The target is an AMP-binding enzyme C-terminal domain-containing protein from Actinomycetota.

Target sequence: MTITGRLTAVIIRGGENISIAEVEGVLERHPAVRHAVVIGYPDDRLGERVAAVVVAPSDFDLTACRQWFADQAVARFKTPEHVVRVDAIPTLAAGKPDRAALARLLSDSLG

Starting nanobody binder: DVQLVESGGGLVQPGGSLRLSCAASESIVSKFSMAWYRQGPGEQRELVAVIYKNGRTLYADSVKGRFTISRDNAKNMVYLLMSNLRPEDTAVYYCNRGRPEPWGQGTQVTVSS

Backbone model:
């Protein structure tokens, strides 16, 4: 069992280490983003890719996300490649993010 | 320090229109994403609209189709054209270039029959 938590977690994309906390911070600075959860998902070529589940208006999509990261001068390899917009982050009892629900949301959106 | 001054608010009937203006003290409107926010009595400040550096826009669901954000880079101005106003749009409106920037005084919009 890993106890590193989200603050130390990374996504490894094509050999590049991407801090989950850094990407979530960039997203949460966006005027329209109330909350963001960043998740790595498998990719046959790169190992992992970056996805974001965001609480934001319905118009917030991948294009909006890419433009924001460019405006913030963040390196392109750290920019989410998939975005799922939700009204609220799924939570378990006691308010913790429901990782199974998030994985299902992401799988449904990718598929 | 960049100062952002909001203006153009007022009292308007439901269904009416207003155009808000935001004057920046420096040439920043083309260099940053710009946004309008609003805060009603006893409410949290909420996003209204964003205009990105490349001119793309994003709107809160509650105002989509009724409000238009725009900018004039030469005049260093940001605008919010509000149409088909509703009582729920009553708020102080603020212009900002993103968190955690200081807020201006804002401009009051009151929609009342």
């Amino acid at each position: 069992m890993t106890i590193t938590g989200r603050l130390t977690a990374v996504i490894i994309r094509g050999g590049e280490n991407i801090s989950i906390a850094e990407v979530e911070g960039v997203l949460e600075r966006h005027p329209a983003v109330r909350h963001a959860v960043v998740i790595g998902y498998p990719d046959d070529r790169l190992g992992e890719r970056v996805a974001a589940v965001v609480v934001a208006p319905s118009d917030f999509d991948l294009t909006a996300c890419r433009q924001w990261f460019a405006d913030q001068a963040v390196a392109r390899f750290k920019t989410p490649e998939h975005v799922v917009r939700v009204d609220a982050i799924p939570t378990l009892a006691a308010g913790k993010p429901d990782r199974a629900a998030l994985a299902r949301l992401l799988s449904d959106s990718l598929g | 320090d960049v100062q952002l001054v909001e203006s153009g608010g007022g009292l308007v009937q439901p269904g009416g229109s207003l155009r808000l203006s935001c004057a920046a003290s420096e040439s920043i409107v083309s260099k940053f994403s710009m946004a309008w926010y609003r805060q009603g009595p006893g409410e949290q400040r909420e996003l209204v609209a964003v205009i990105y550096k490349n001119g793309r826009t994003l709107y809160a669901d509650s105002v989509k189709g009724r409000f238009t954000i725009s900018r004039d880079n030469a005049k260093n101005m940001v605008y919010l054209l509000m149409s088909n106003l509703r009582p729920e749009d009553t708020a102080v409106y603020y212009c900002n270039r993103g968190r955690p920037e200081p807020w201006g005084q804002g401009t009051q919009v009151t929609v009342s029959s």

Every structure and effect on binding described here is a computed prediction, not a measurement.

## Trial 1: positions 52, 58 and 99

The binder receives Y52->F + L58->I + R99->G. Its Y52 hydrogen-bonds to target H30 and nestles against H30, A64, Q67 and W68. L58 rests on target D59 and F60, while R99 grazes target R29.

Here is the call: predicted binding is sharply down. No reliable pose emerges, so new contacts are unknown. Phenylalanine lacks tyrosine's hydroxyl, and losing the H30 bond may contribute. The starting design remains the best so far, the incumbent.

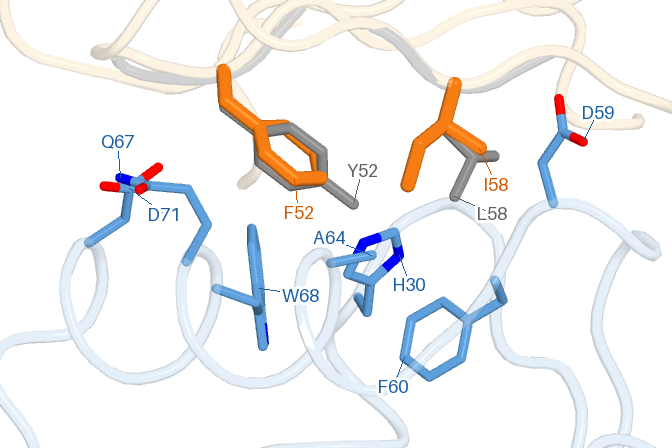
Y52->F + L58->I overlaid on the incumbent's pose near target H30 and F60, with old side chains gray, new ones orange and target residues blue. Throughout, dashed lines are the polar contacts of just the one model drawn; some don't hold up in repeat predictions, and the text doesn't count them.

## Trial 2: positions 50, 53 and 58

Next comes V50->G + K53->Y + L58->W. V50 touches target P31, K53 leans on target D71 and bonds to it through its own backbone, and L58 covers target D59 and F60.

The computed verdict is a heavy loss, with no dependable pose. Glycine may leave a gap at P31, while tryptophan may crowd the surface that leucine fits.

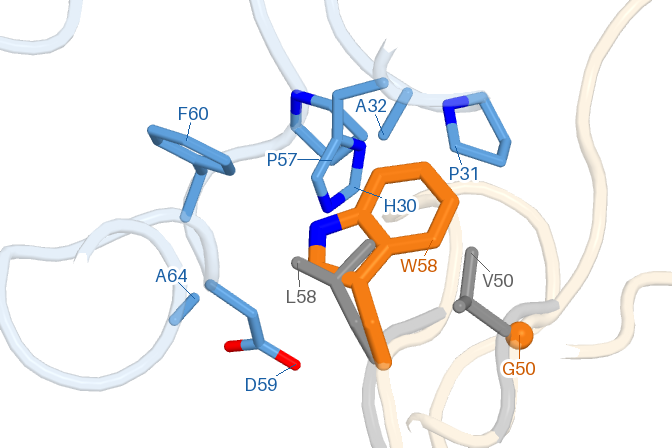
V50->G + L58->W overlaid on the incumbent's pose near target P31, D59 and F60.

## Trial 3: positions 50 and 52

V50->I + Y52->F alters the binder's contacts with two adjacent target loop residues, P31 and H30.

The pair greatly weakens predicted binding and leaves the binder's placement uncertain. Both swaps are conservative, adding a carbon and removing a hydroxyl, which suggests that this patch demands a precise fit.

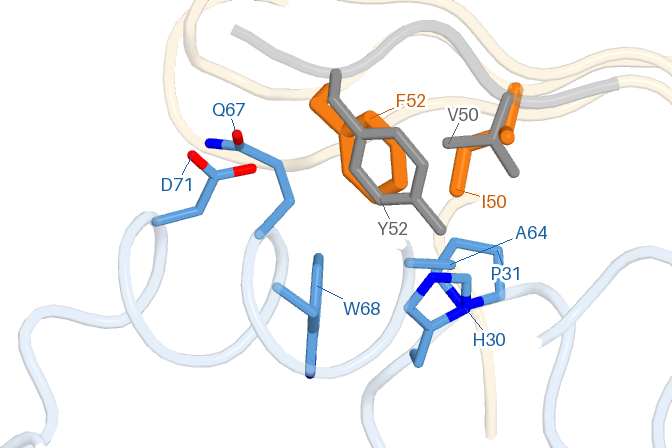
V50->I + Y52->F beside target H30, P31 and W68.

## Trial 4: positions 50, 53 and 58

V50->I + K53->R + L58->K replaces residues lying against target P31, D71 and the D59/F60 pair, respectively.

This variant is expected to bind far worse, and no trustworthy complex appears. Lysine might seem a good partner for acidic D59, but it may sacrifice leucine's nonpolar packing. V50->I is also a suspect again.

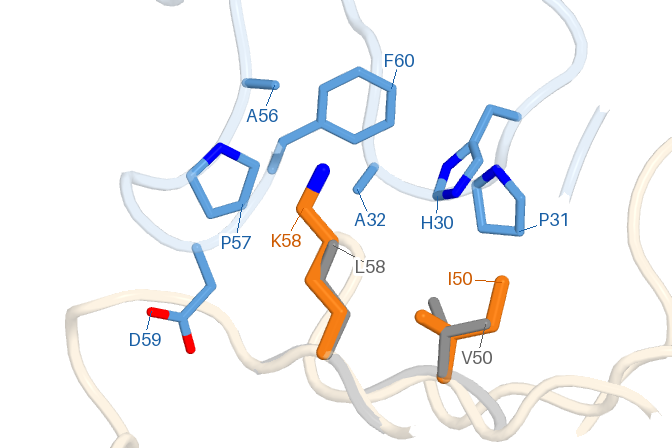
V50->I + L58->K overlaid on the incumbent's pose near target P31, D59 and F60.

## Trial 5: positions 52 and 58

Y52->V + L58->G shrinks the tyrosine spanning target H30 and the helix bearing W68, along with the leucine on target D59 and F60.

In a word, the prediction is worse, and by a wide margin. The pose is unresolved, plausibly because two packing surfaces disappear together.

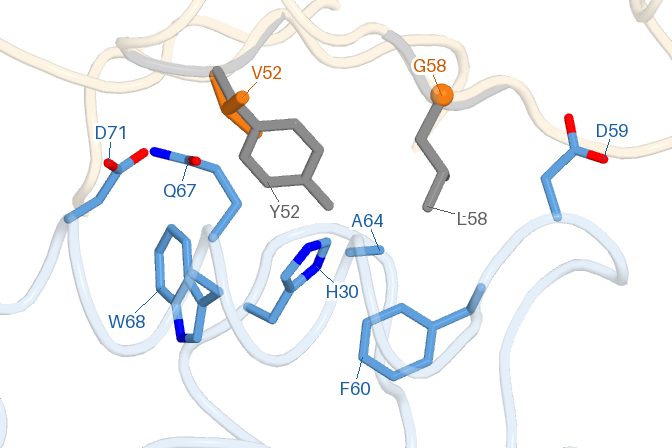
Y52->V + L58->G overlaid on the incumbent's pose near target H30, F60 and W68.

## Trial 6: positions 35 and 56

In A35->G + R56->F, the original alanine sits against target P31, and the arginine only brushes target T63.

These binder swaps weaken modelled binding, though less severely than the earlier sets. There is no clear pose to inspect, but alanine's methyl group may help enclose the proline ring.

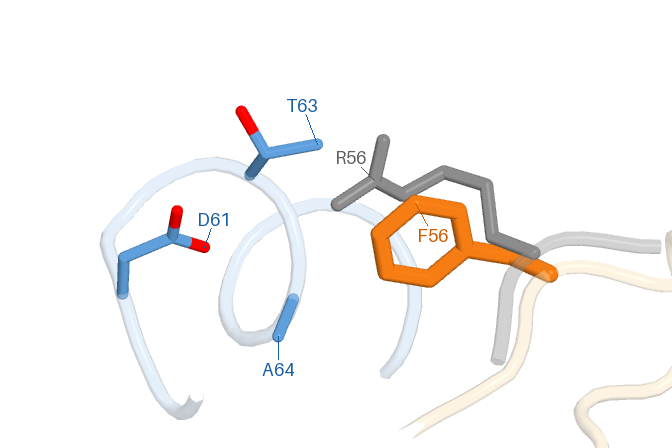
R56->F beside target D61, T63 and A64.

## Trial 7: positions 50, 52 and 58

V50->Y + Y52->F + L58->Y puts new aromatic side chains where the binder meets target P31, H30 and F60.

The call is that computed binding falls steeply, with no settled pose. Extra rings offer more surface, but there may be no room for them here.

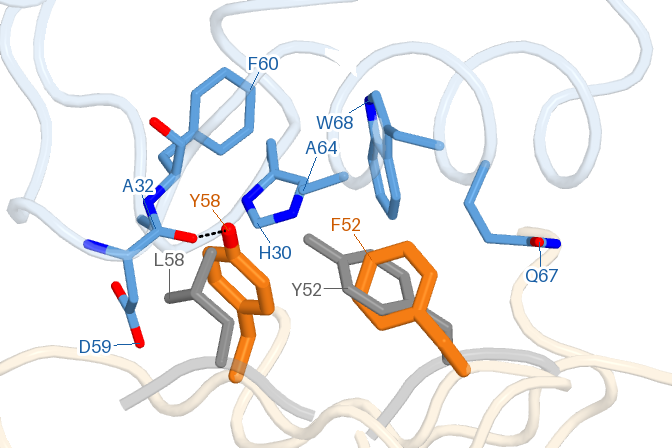
Y52->F + L58->Y beside target H30, F60 and W68.

## Trial 8: positions 52, 53 and 58

Y52->F + K53->W + L58->N changes the binder's partners for target H30, D71 and F60.

The predicted verdict is a large loss, and the new contacts cannot be read. Besides the missing hydroxyl at 52, polar asparagine may be a poor substitute for leucine against F60.

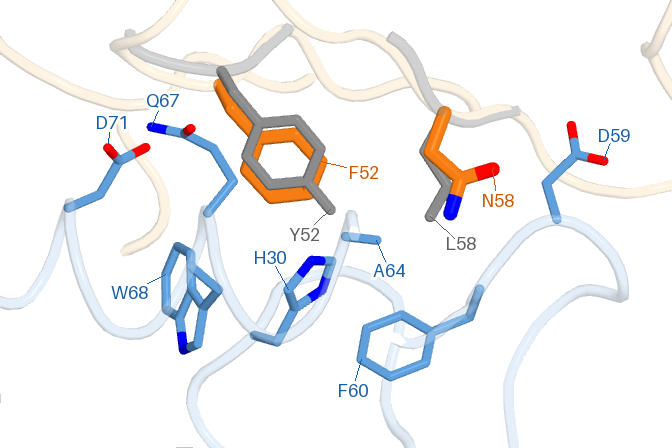
Y52->F + L58->N overlaid on the incumbent's pose near target H30, D59 and F60.

## Trial 9: positions 52, 54 and 58

The swaps are Y52->K + N54->L + L58->F. Y52 and N54 both touch target Q67, N54 with a hydrogen bond, while L58 meets target D59 and F60.

Together they greatly weaken predicted binding, leaving no credible pose. Leucine cannot reproduce asparagine's side-chain bond, and flexible lysine probably fills the tyrosine's site poorly.

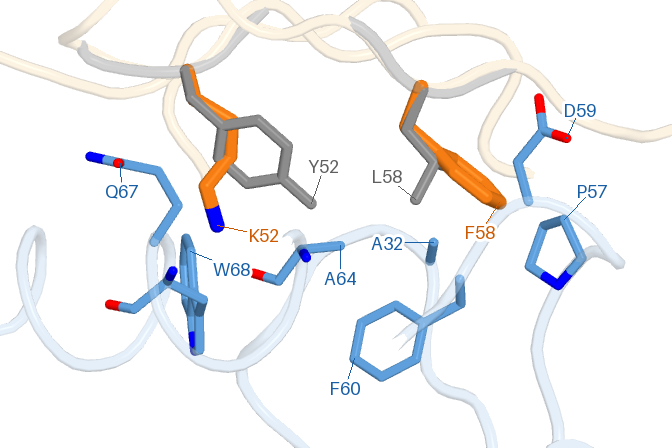
Y52->K + L58->F overlaid on the incumbent's pose near target F60, Q67 and W68.

## Trial 10: positions 33, 52 and 53

S33->T + Y52->W + K53->Y adds bulk along the target helix. S33 and the K53 backbone hydrogen-bond to target D71, and Y52 lies against target A64, Q67 and W68.

The variant probably binds much worse, according to the prediction. Its placement is unreliable, so crowding against the helix is only a possible cause.

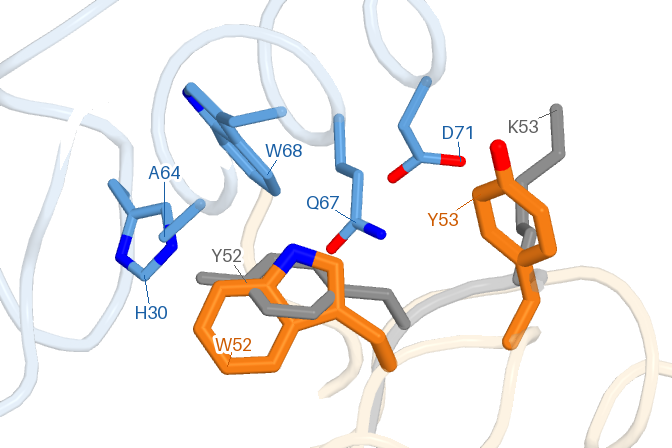
Y52->W + K53->Y beside target H30, W68 and D71.

## Trial 11: positions 52 and 58

Y52->T + L58->H replaces the ring between target H30 and W68 and the leucine over target D59 and F60.

Summed up briefly, the computed result is far worse, again without a firm pose. Threonine keeps a hydroxyl but presumably lacks the reach and broad face of tyrosine.

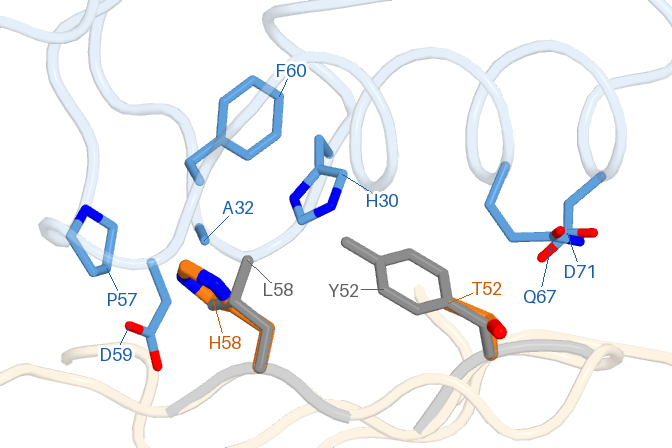
Y52->T + L58->H overlaid on the incumbent's pose near target H30, F60 and Q67.

## Trial 12: positions 53 and 100

K53->S + P100->S replaces the lysine resting on target D71 and a CDR3 proline with no lasting target contact.

This pair strengthens predicted binding, and both swaps enter the incumbent. S53 keeps the backbone bond to D71 and adds hydrogen bonds to target Q67 and D71. Binder R99 also gains a bond to the backbone of target P31.

A small polar side chain may suit this helix face, and removing proline may let CDR3 position R99 better. Either swap could account for the gain.

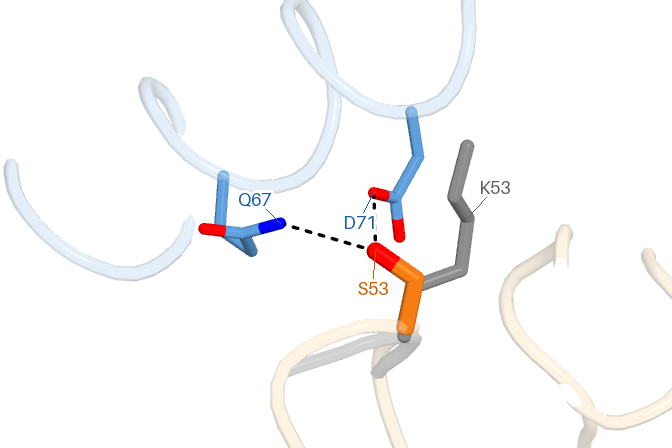
K53->S beside target Q67 and D71.

## Trial 13: positions 99 and 101

R99->K + E101->G changes CDR3. In the incumbent, R99 touches target P31 and hydrogen-bonds to the backbone of E28, H30, P31 and V33. Binder E101 has no consistent target partner.

Here is the call: predicted binding is up, and this becomes the incumbent. K99 keeps those bonds except the one to P31, and lies against target R29 and P31. The binder's framework residue D61 gains packing against target S58.

Lysine's charged tip plausibly suits the backbone carbonyls, while glycine may ease the binder loop into place.

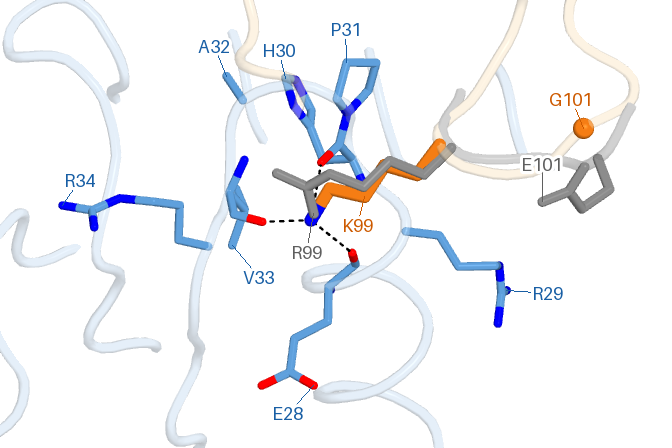
R99->K + E101->G with target E28, R29, H30, P31 and V33.

## Trial 14: positions 33, 59 and 99

Next is S33->I + Y59->M + K99->F. S33 touches target W68 and bonds to D71, Y59 skims target P57, and K99 bonds to the target backbone around H30.

The modelled verdict is a major loss, with no convincing pose. Neither isoleucine nor phenylalanine offers side-chain hydrogen bonds, so two polar attachments are probably lost.

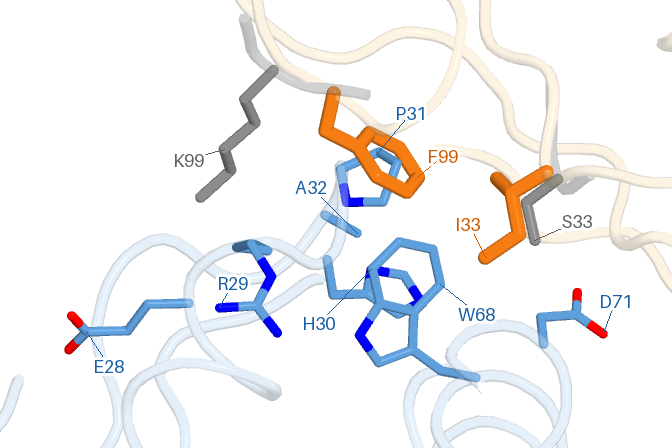
S33->I + K99->F overlaid on the incumbent's pose near target H30, W68 and D71.

## Trial 15: positions 35, 52 and 99

A35->L + Y52->F + K99->Q converges on one target loop, where A35 and K99 touch P31 and Y52 bonds to H30.

The combination severely weakens computed binding, and the geometry becomes uncertain. Leucine may crowd P31, although the lost hydroxyl and positive charge are also candidates.

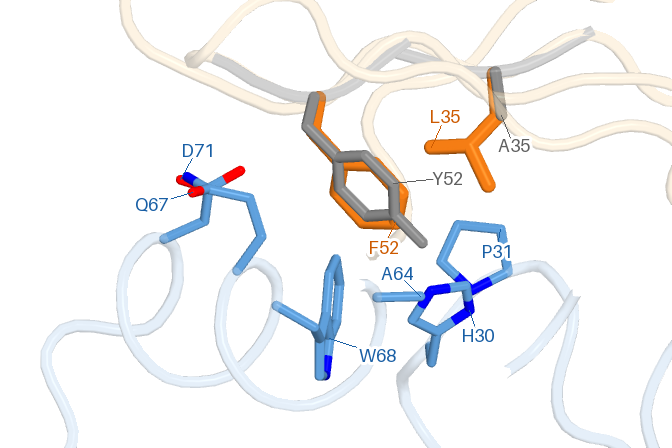
A35->L + Y52->F overlaid on the incumbent's pose near target H30, P31 and W68.

## Trial 16: positions 33, 53 and 99

S33->D + S53->Q + K99->R replaces both serines that bond to target D71, plus the lysine that bonds to the backbone of target E28, H30 and V33.

This variant is predicted to bind better and becomes the incumbent. D33 sits against target W68 and D71. Q53 rests on D71, keeping the backbone bond but not the side-chain one. R99 lies along target R29 and H30 and bonds to the backbone of H30 and P31.

These contacts do not readily explain the gain, especially as D33 brings a negative charge close to acidic D71.

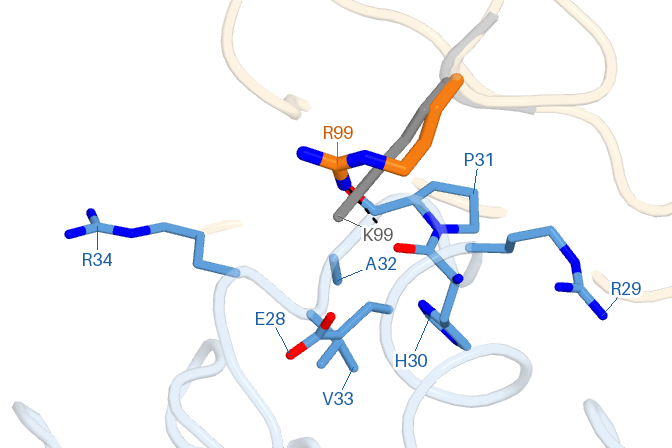
K99->R beside target R29, H30 and P31.

## Trial 17: positions 50, 52 and 59

V50->T + Y52->R + Y59->R replaces the valine on target P31, the tyrosine between target H30 and W68, and a tyrosine glancing off target P57.

In short, the prediction is much worse, with no reliable pose, and the incumbent stays. Threonine resembles valine in shape but may be too polar for P31, and arginine may not pack as the ring at 52 does.

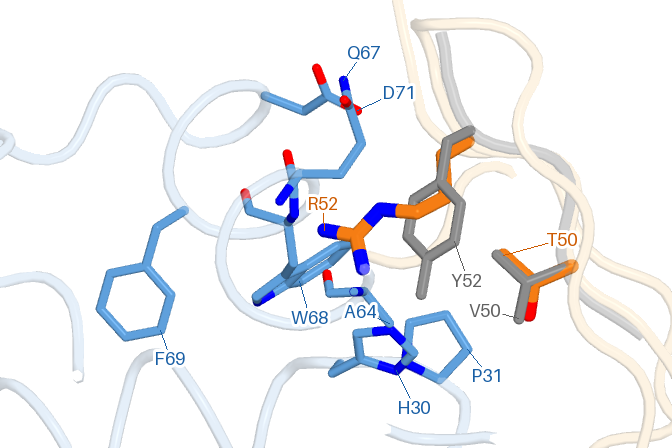
V50->T + Y52->R overlaid on the incumbent's pose near target H30, P31 and W68.

## What the target wants

The best design comes from trial 16 and is predicted to bind far better than the start, with a confidently modelled interface. It carries S33->D + K53->Q + P100->S + E101->G, with position 99 back at arginine.

Final sequence: DVQLVESGGGLVQPGGSLRLSCAASESIVSKFDMAWYRQGPGEQRELVAVIYQNGRTLYADSVKGRFTISRDNAKNMVYLLMSNLRPEDTAVYYCNRGRSGPWGQGTQVTVSS

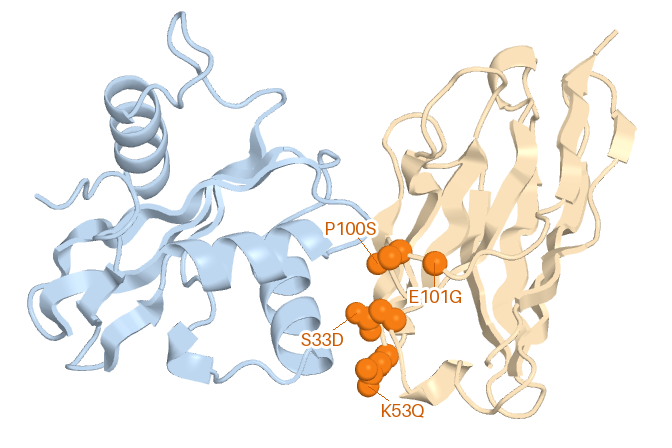
The final complex, with the target pale blue, the binder pale orange and side chains that differ from the start as orange spheres.

The predictions favor preserving the binder's close-fitting core. A35, Y37, L47 and V50 surround target P31, Y52 bonds to target H30 while lying against the helix, and L58 covers target D59 and F60. Around this core, binder N54 bonds to target Q67 and binder D61 to target S58, while binder R56 and K64 form salt bridges with target D61 and D59.

The favored variants have neutral, polar serine or glutamine at binder position 53, and arginine or lysine at 99 to reach the target backbone. Serine at 100 and glycine at 101 may help indirectly. Serine or aspartate is accommodated at 33.

The predictions disfavor every tested combination that changes A35, V50, Y52 or L58, even conservatively, as well as those that put an aromatic ring at 53 or remove the positive charge at 99. No swap is tested alone, so these preferences describe combinations more securely than individual residues.